Mutating a minibinder against a Streptomyces ChsH2 zinc ribbon protein

The surface covered by this 80-residue minibinder combined an exposed strand edge, a hydrophobic patch bordered by basic side chains, and a loop of arginines and leucines. It belonged to a ChsH2 rubredoxin-like zinc ribbon domain-containing protein from Streptomyces.

Target sequence: MWKGELHFQRCTWCRTAIFRRLLCPACASTDLTTERSSGIGTIHHVSIMGRNVGRPWALATIRMREEFSIRAKVLDVYRAHVGAVVCLDSGMEAGSQQISFRPYDAPARAKSAPTRK

Starting binder: GHVTYFSLKDMKKMVKLARKRAKKYGFKLAVKFLERLEKAIENGKASDDAMILGMMMYYDLKEKEQDPTYDVSYYEEILN

A model of the two together, with the target as the first chain:
């Protein structure tokens, strides 16, 4: 069940942020607590698949504000460049078990345009 | 940081390598998924979500080969 949140672990000894490792990479401690991420990060590397063939998509390495890295799909491949600020796309859980990010310049987090007419 | 462009041919190679690693670790569900994905890529029928998952598996299994403390167990939840 997708909850629309991203969690990571924090070493209680050295405060290193940890994602998907069994122990702290800095001090080898297993004394880790779970924290909720801000969901905001910066693209450090982008892989673009299907460019010029079908619908392109991007898989990025994103450095989160909490100083851990995650690989995830980035929506809007044409704005998925190195240095781009992205945010967790909590609205993309339907039909997918994959975490996605989108550009952080606010169009997806803006309150919906109130009127359709 | 850099931008890398991958073709479907590159993707097929990555999926094949991921399958070999998954087999080495005994991840039977991952092996079956990657076998189906390889055939789907060959037939032009692979979905974007399937290819993304296969690419993530390639990188994560490669990371675990280099660092045994890397945790790939969440793939069992995704594939079950």
């Amino acid at each position: 069940m997708w909850k629309g949140e991203l969690h990571f672990q924090r070493c209680t000894w050295c405060r290193t942020a940890i994602f998907r490792r069994l122990l702290c990479p800095a001090c080898a401690s297993t004394d880790l607590t779970t924290e909720r991420s801000s969901g905001i990060g910066t693209i450090h590397h982008v892989s673009i698949m299907g460019r010029n063939v079908g619908r392109p998509w991007a898989l990025a390495t994103i450095r989160m504000r909490e100083e851990f890295s995650i690989r995830a799909k980035v929506l809007d491949v044409y704005r998925a460049h190195v240095g781009a600020v992205v945010c967790l796309d909590s609205g993309m859980e339907a039909g997918s078990q994959q975490i996605s990010f989108r550009p952080y310049d606010a169009p997806a987090r803006a309150k919906s345009a109130p009127t359709r007419k | 940081g850099h931008v890398t462009y991958f073709s479907l041919k590159d993707m097929k190679k990555m999926v094949k390598l991921a399958r070999k690693r998954a087999k080495k670790y005994g991840f039977k569900l991952a092996v079956k998924f990657l076998e189906r994905l390889e055939k789907a890529i060959e037939n032009g029928k692979a979905s974007d979500d399937a290819m993304i998952l296969g690419m993530m598996m390639y990188y994560d299994l490669k990371e675990k080969e280099q660092d045994p403390t890397y945790d790939v167990s969440y793939y069992e939840e995704i594939l079950n």

The binder's first strand paired with target Val46 and Ile48, its third helix lay across target Trp57 and Leu59, and the loop after that helix followed target Arg20 through Leu23. All structures and outcomes here were computed, not measured. Each variant was made from, and compared with, the best design so far, called the baseline.

The first variant, p.Tyr70Gln + p.Ile78His, replaced a tyrosine resting on target Arg21 and an isoleucine grazing target Gln97. The calculation disfavored it. Binder Gln70 only brushed target Arg20 and Arg21, while binder His78 stayed peripheral, so lost aromatic packing was a plausible cause.

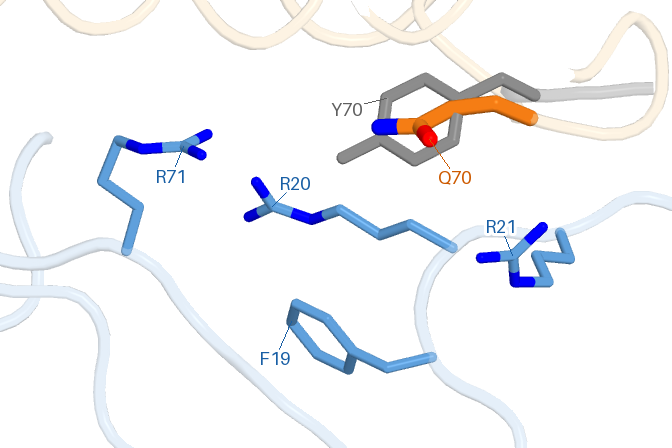
Binder p.Tyr70Gln, with the old side chain gray, the new one orange, and target residues including Arg20 and Arg21 blue. Dashes in these pictures mark polar contacts in a single prediction; a bond that most other predictions lack is treated as absent in the text.

In p.His2Gly, the original residue shared a backbone hydrogen bond with target Val46. The modelled interface improved, and this became the baseline. Glycine kept the bond, which needs no side chain, so the contacts did not explain the gain.

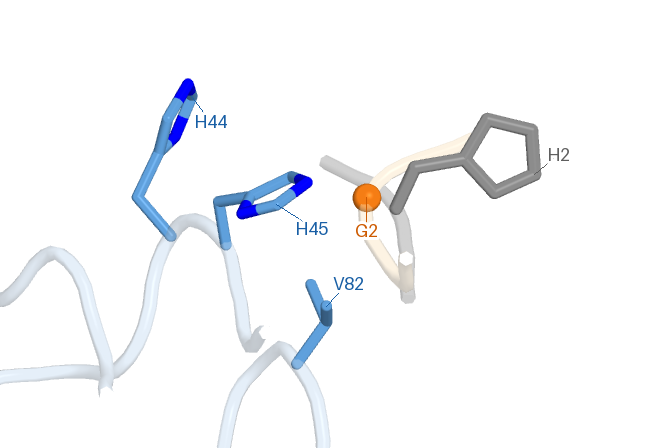
Binder p.His2Gly with target His44, His45 and Val82.

Next, p.Thr69Glu + p.Ile78Thr changed a threonine that bonded to the backbone of target Leu22 and touched Leu23, and an isoleucine now lying against target Gln97. The pair was expected to reduce affinity. Glutamate preserved the threonine's contacts, but binder Thr78 scarcely reached target Gln97. Either mutation could have been responsible.

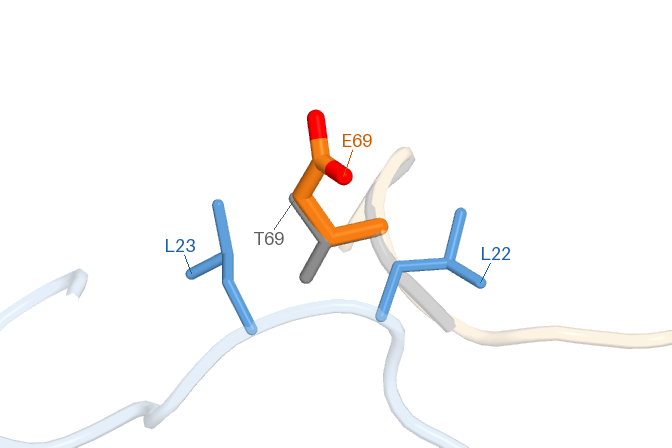
Binder p.Thr69Glu with target Leu22 and Leu23.

The variant p.Phe6His + p.Ile52Leu altered both strand and helix. The phenylalanine had touched target Ser47 and Met49 and bonded to the Ile48 backbone, while the isoleucine met target Trp57 and Lys73. The calculation favored the pair, and both were carried forward. Binder His6 added a backbone hydrogen bond to target Gly50, and binder Leu52 also reached target Gln98. Longer strand pairing, a better-seated helix, or both may have helped.

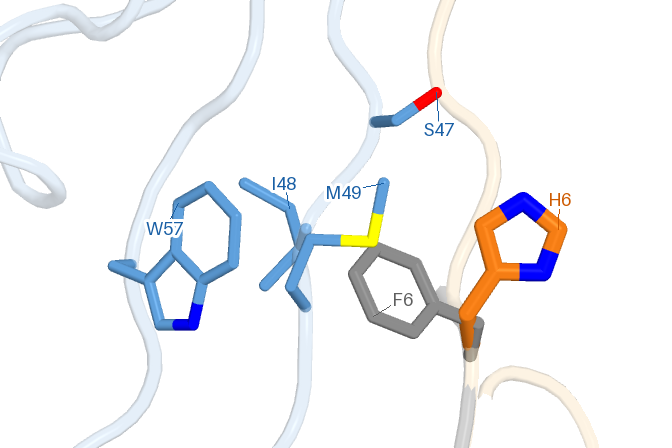
Binder p.Phe6His with target Ser47, Ile48 and Met49.

The mutation p.Asp67Glu lengthened a loop residue that formed a salt bridge with target Arg21. The modelled interface deteriorated sharply. Glutamate found no lasting partner, binder Glu63 lost its own bridge to that arginine, and binder Thr69 lost its backbone bond to target Leu22. Since charge was conserved, disturbed loop geometry seemed the likelier cause.

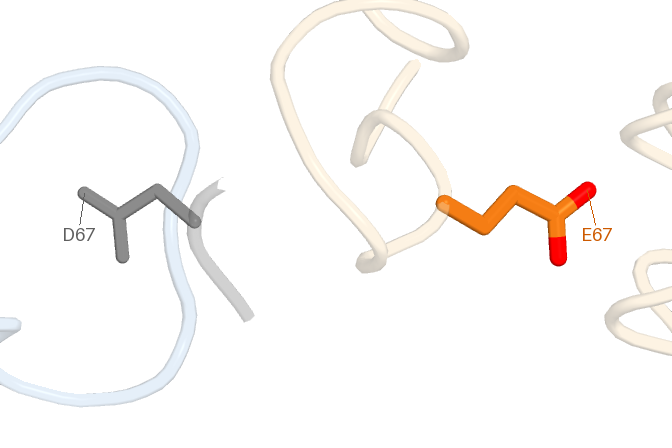
Binder p.Asp67Glu, with the old binder overlaid on the new pose and no target residue near enough to draw.

In p.Ala46Gly + p.Tyr70Trp, the alanine had no stable target contact, and the tyrosine lay against target Arg20 and Arg21. This variant was strongly disfavored by the calculation. Tryptophan additionally reached target Leu22, but helix contacts with target Trp57, Arg71 and Lys73 were lost. The larger ring may have shifted the binder, or glycine may have loosened it.

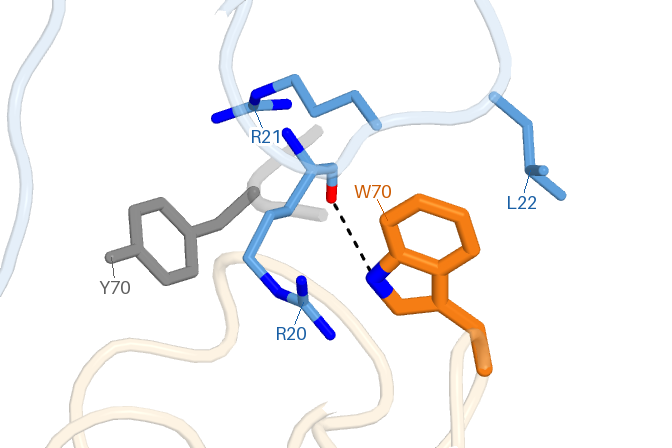
Binder p.Tyr70Trp with target Arg20, Arg21 and Leu22, the old binder overlaid on the new pose.

With p.Tyr70Phe, the same ring beside target Arg20 and Arg21 shed its hydroxyl. Predicted affinity was essentially unchanged, and the baseline stood. Phenylalanine still lay against both arginines, suggesting that the ring mattered more than the hydroxyl.

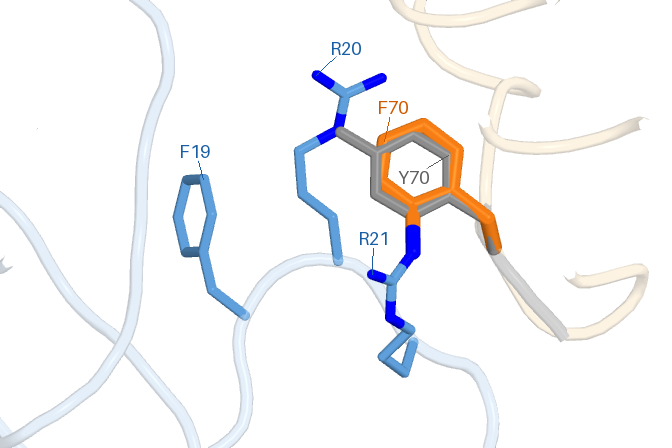
Binder p.Tyr70Phe with target Phe19, Arg20 and Arg21.

The pair p.Leu52His + p.Asp67Tyr replaced the leucine touching target Trp57, Lys73 and Gln98 and the aspartate bridging to target Arg21. The calculation showed no clear preference, so neither was kept. Histidine retained the leucine's partners and hydrogen-bonded to target Gln98, while tyrosine merely skimmed target Arg21. Either the histidine compensated, or the salt bridge itself was dispensable.

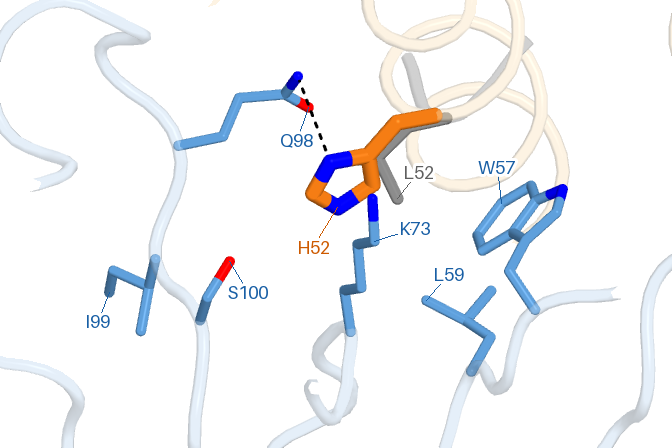
Binder p.Leu52His with target Trp57, Lys73 and Gln98.

On its own, p.Asp67Trp exchanged that partner of target Arg21 for a large aromatic residue. It was expected to reduce affinity greatly. Tryptophan made no persistent contact, and binder Asp60 lost a salt bridge to target Arg20. As with glutamate, the damage appeared to spread beyond the mutated site.

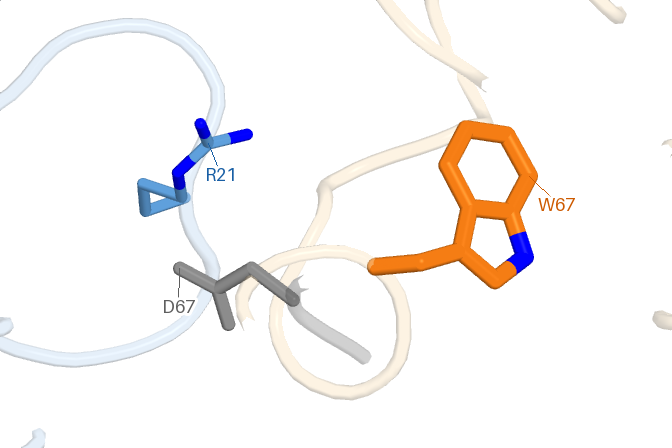
Binder p.Asp67Trp with target Arg21.

In p.Tyr5Asp + p.Asp71Phe, the tyrosine had covered target Ile48, and the aspartate had touched target Leu22 and bonded to the Arg20 backbone. The modelled interface deteriorated. Binder Asp5 gained a salt bridge to target Arg51, and binder Phe71 spread over target Arg20 through Leu22. These gains apparently did not repay the loss of the tyrosine's packing and the backbone bond.

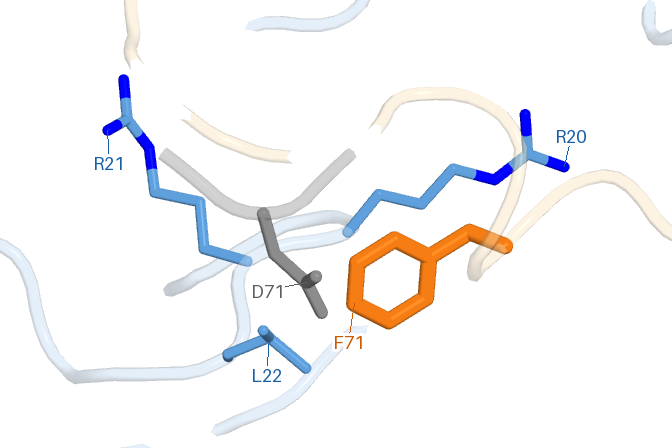
Binder p.Asp71Phe with target Arg20, Arg21 and Leu22, the old binder overlaid on the new pose.

The variant p.Met14Thr + p.Leu52Met changed a first-helix methionine grazing target Met49 and the leucine against target Trp57, Lys73 and Gln98. The calculation disfavored it heavily. Binder Thr14 made no steady contact, binder Met52 traded target Gln98 for Leu59, and binder His6 and Met55 both left target Met49. Either mutation might have unsettled this hydrophobic cluster.

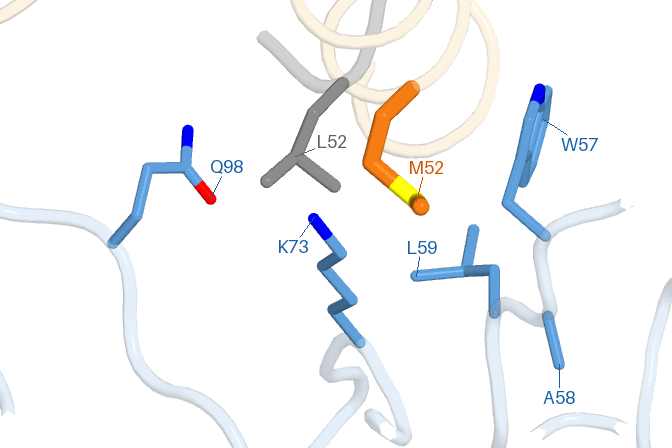
Binder p.Leu52Met with target Trp57, Leu59, Lys73 and Gln98.

Then p.His6Lys + p.Ala46Leu replaced the histidine that paired with target Ile48 and Gly50 and touched Met49, along with the noncontacting alanine. The modelled interface held level, leaving the baseline in place. Lysine reproduced the histidine's contacts and leucine stayed off the target, suggesting that binder position 6 worked largely through its backbone.

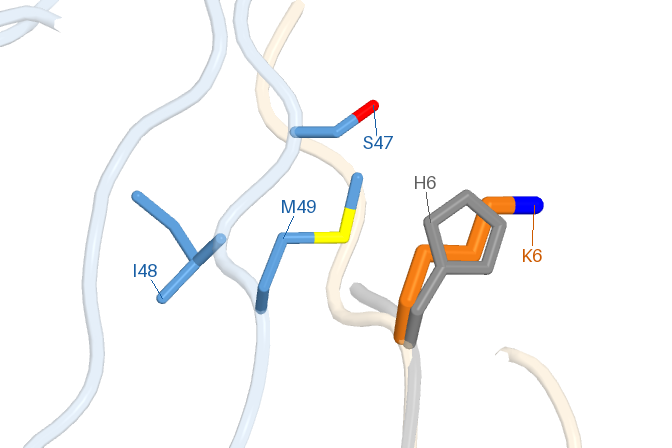
Binder p.His6Lys with target Ser47, Ile48 and Met49.

In p.Leu52Ser + p.Thr69Asp, the leucine had met target Trp57, Lys73 and Gln98, and the threonine target Leu22 and Leu23. A reduction in affinity was expected. Serine kept target Trp57 and hydrogen-bonded to Gln98 but lost Lys73, while aspartate preserved the threonine's contacts. Serine may have been too small, or an acid unwelcome beside the target leucines.

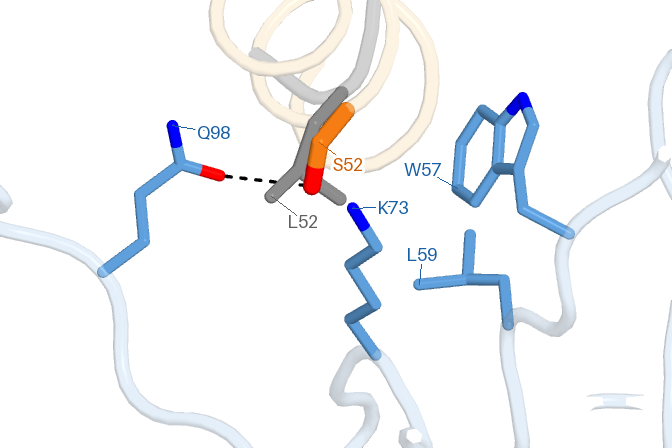
Binder p.Leu52Ser with target Trp57, Lys73 and Gln98.

The pair p.Leu53Lys + p.Tyr74Gln changed a helix leucine brushing target Gln98 and a loop tyrosine that lay against and hydrogen-bonded to target Arg20. It was expected to enhance affinity, and both mutations joined the baseline. Lysine had no stable contact and glutamine hardly reached target Arg20, but binder Tyr70 and Asp71 gained hydrogen bonds to that arginine. The benefit may thus have been indirect, and it came despite a lost bridge between binder Asp60 and target Arg71.

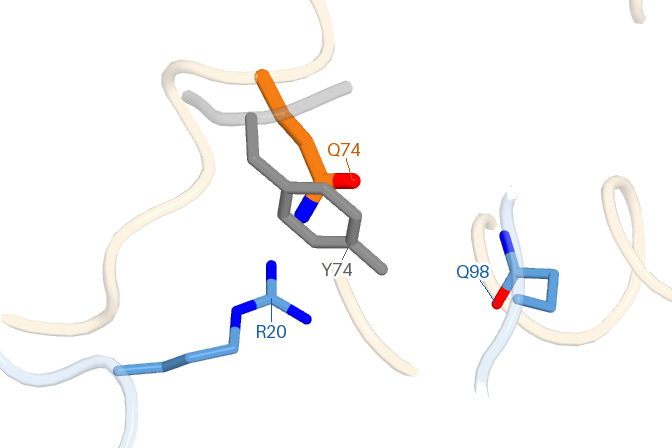
Binder p.Tyr74Gln with target Arg20 and Gln98.

In p.Val3Arg + p.Tyr59His, the valine had lightly touched the target strand and Val82. The tyrosine had hydrogen-bonded to target Ser47 and nestled against Met49, Leu59 and Arg71. The variant was disfavored by the calculation. Binder Arg3 lay on target Val46 and Ile48 and bonded to the Ala80 backbone, but binder His59 retained only target Arg71. The smaller ring probably surrendered more than arginine added.

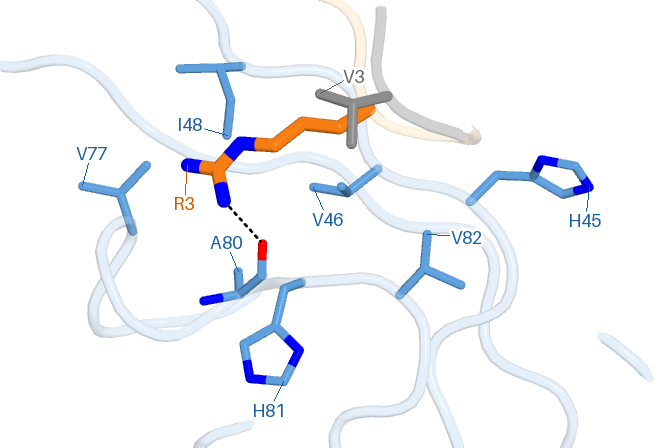
Binder p.Val3Arg with target Val46, Ile48 and Ala80.

The variant p.Met11Phe + p.Tyr75Leu replaced a first-helix methionine spanning target Met49, Gly50 and Trp57, and a loop tyrosine without stable target contact. The modelled interface deteriorated markedly. Phenylalanine kept only target Met49, leucine stayed off the target, and binder Asp48 lost its salt bridge to target Arg51. A rigid ring may have fitted poorly where flexible methionine had adapted, although it was not tested alone.

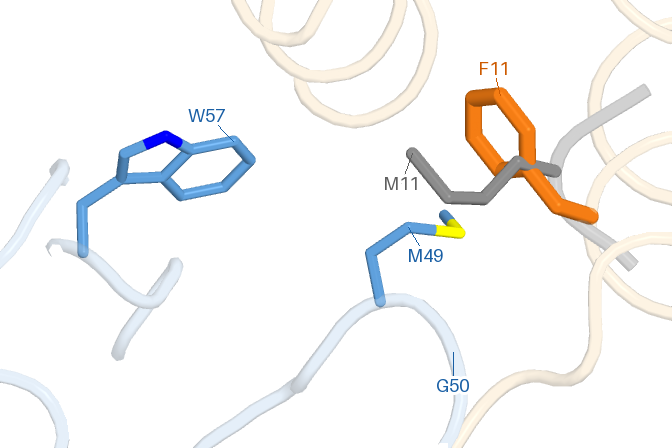
Binder p.Met11Phe with target Met49, Gly50 and Trp57.

The best design carried p.His2Gly + p.Phe6His + p.Ile52Leu + p.Leu53Lys + p.Tyr74Gln. The calculation strongly favored it over the start, and its interface was predicted with confidence.

Final binder: GGVTYHSLKDMKKMVKLARKRAKKYGFKLAVKFLERLEKAIENGKASDDAMLKGMMMYYDLKEKEQDPTYDVSQYEEILN

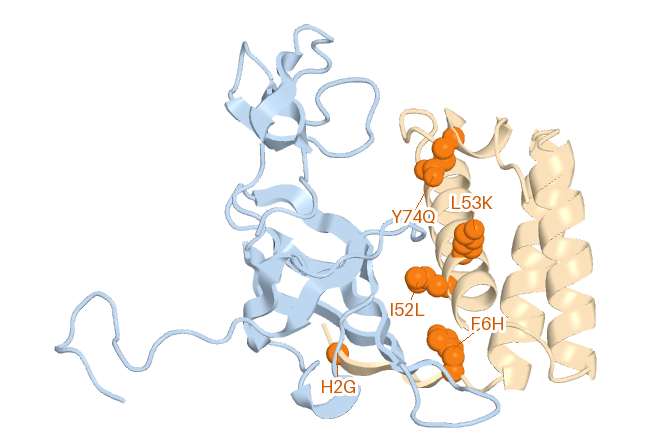
The whole final complex, with the target pale blue, the binder pale orange, and side chains that differ from the start as orange spheres.

Against the target's strand edge, the predictions favored backbone pairing from binder positions 2, 4 and 6, with glycine at 2 and histidine or lysine at 6. Over target Met49, Trp57 and Leu59, they favored a hydrophobic cover of binder Met11, Leu52, Met55, Met56 and Tyr59. Around target Arg20 and Arg21, the preferred design placed acids at binder positions 60, 63 and 67, a tyrosine or phenylalanine ring at 70, and backbone hydrogen bonds from 69 and 71.

The predictions argued most directly against glutamate or tryptophan at binder position 67. Paired mutations also cast doubt on phenylalanine at 11 or 71, methionine or serine at 52, histidine at 59, acids at 69, and glutamine or tryptophan at 70. A new contact seldom helped the modelled interface when it cost backbone pairing or established packing.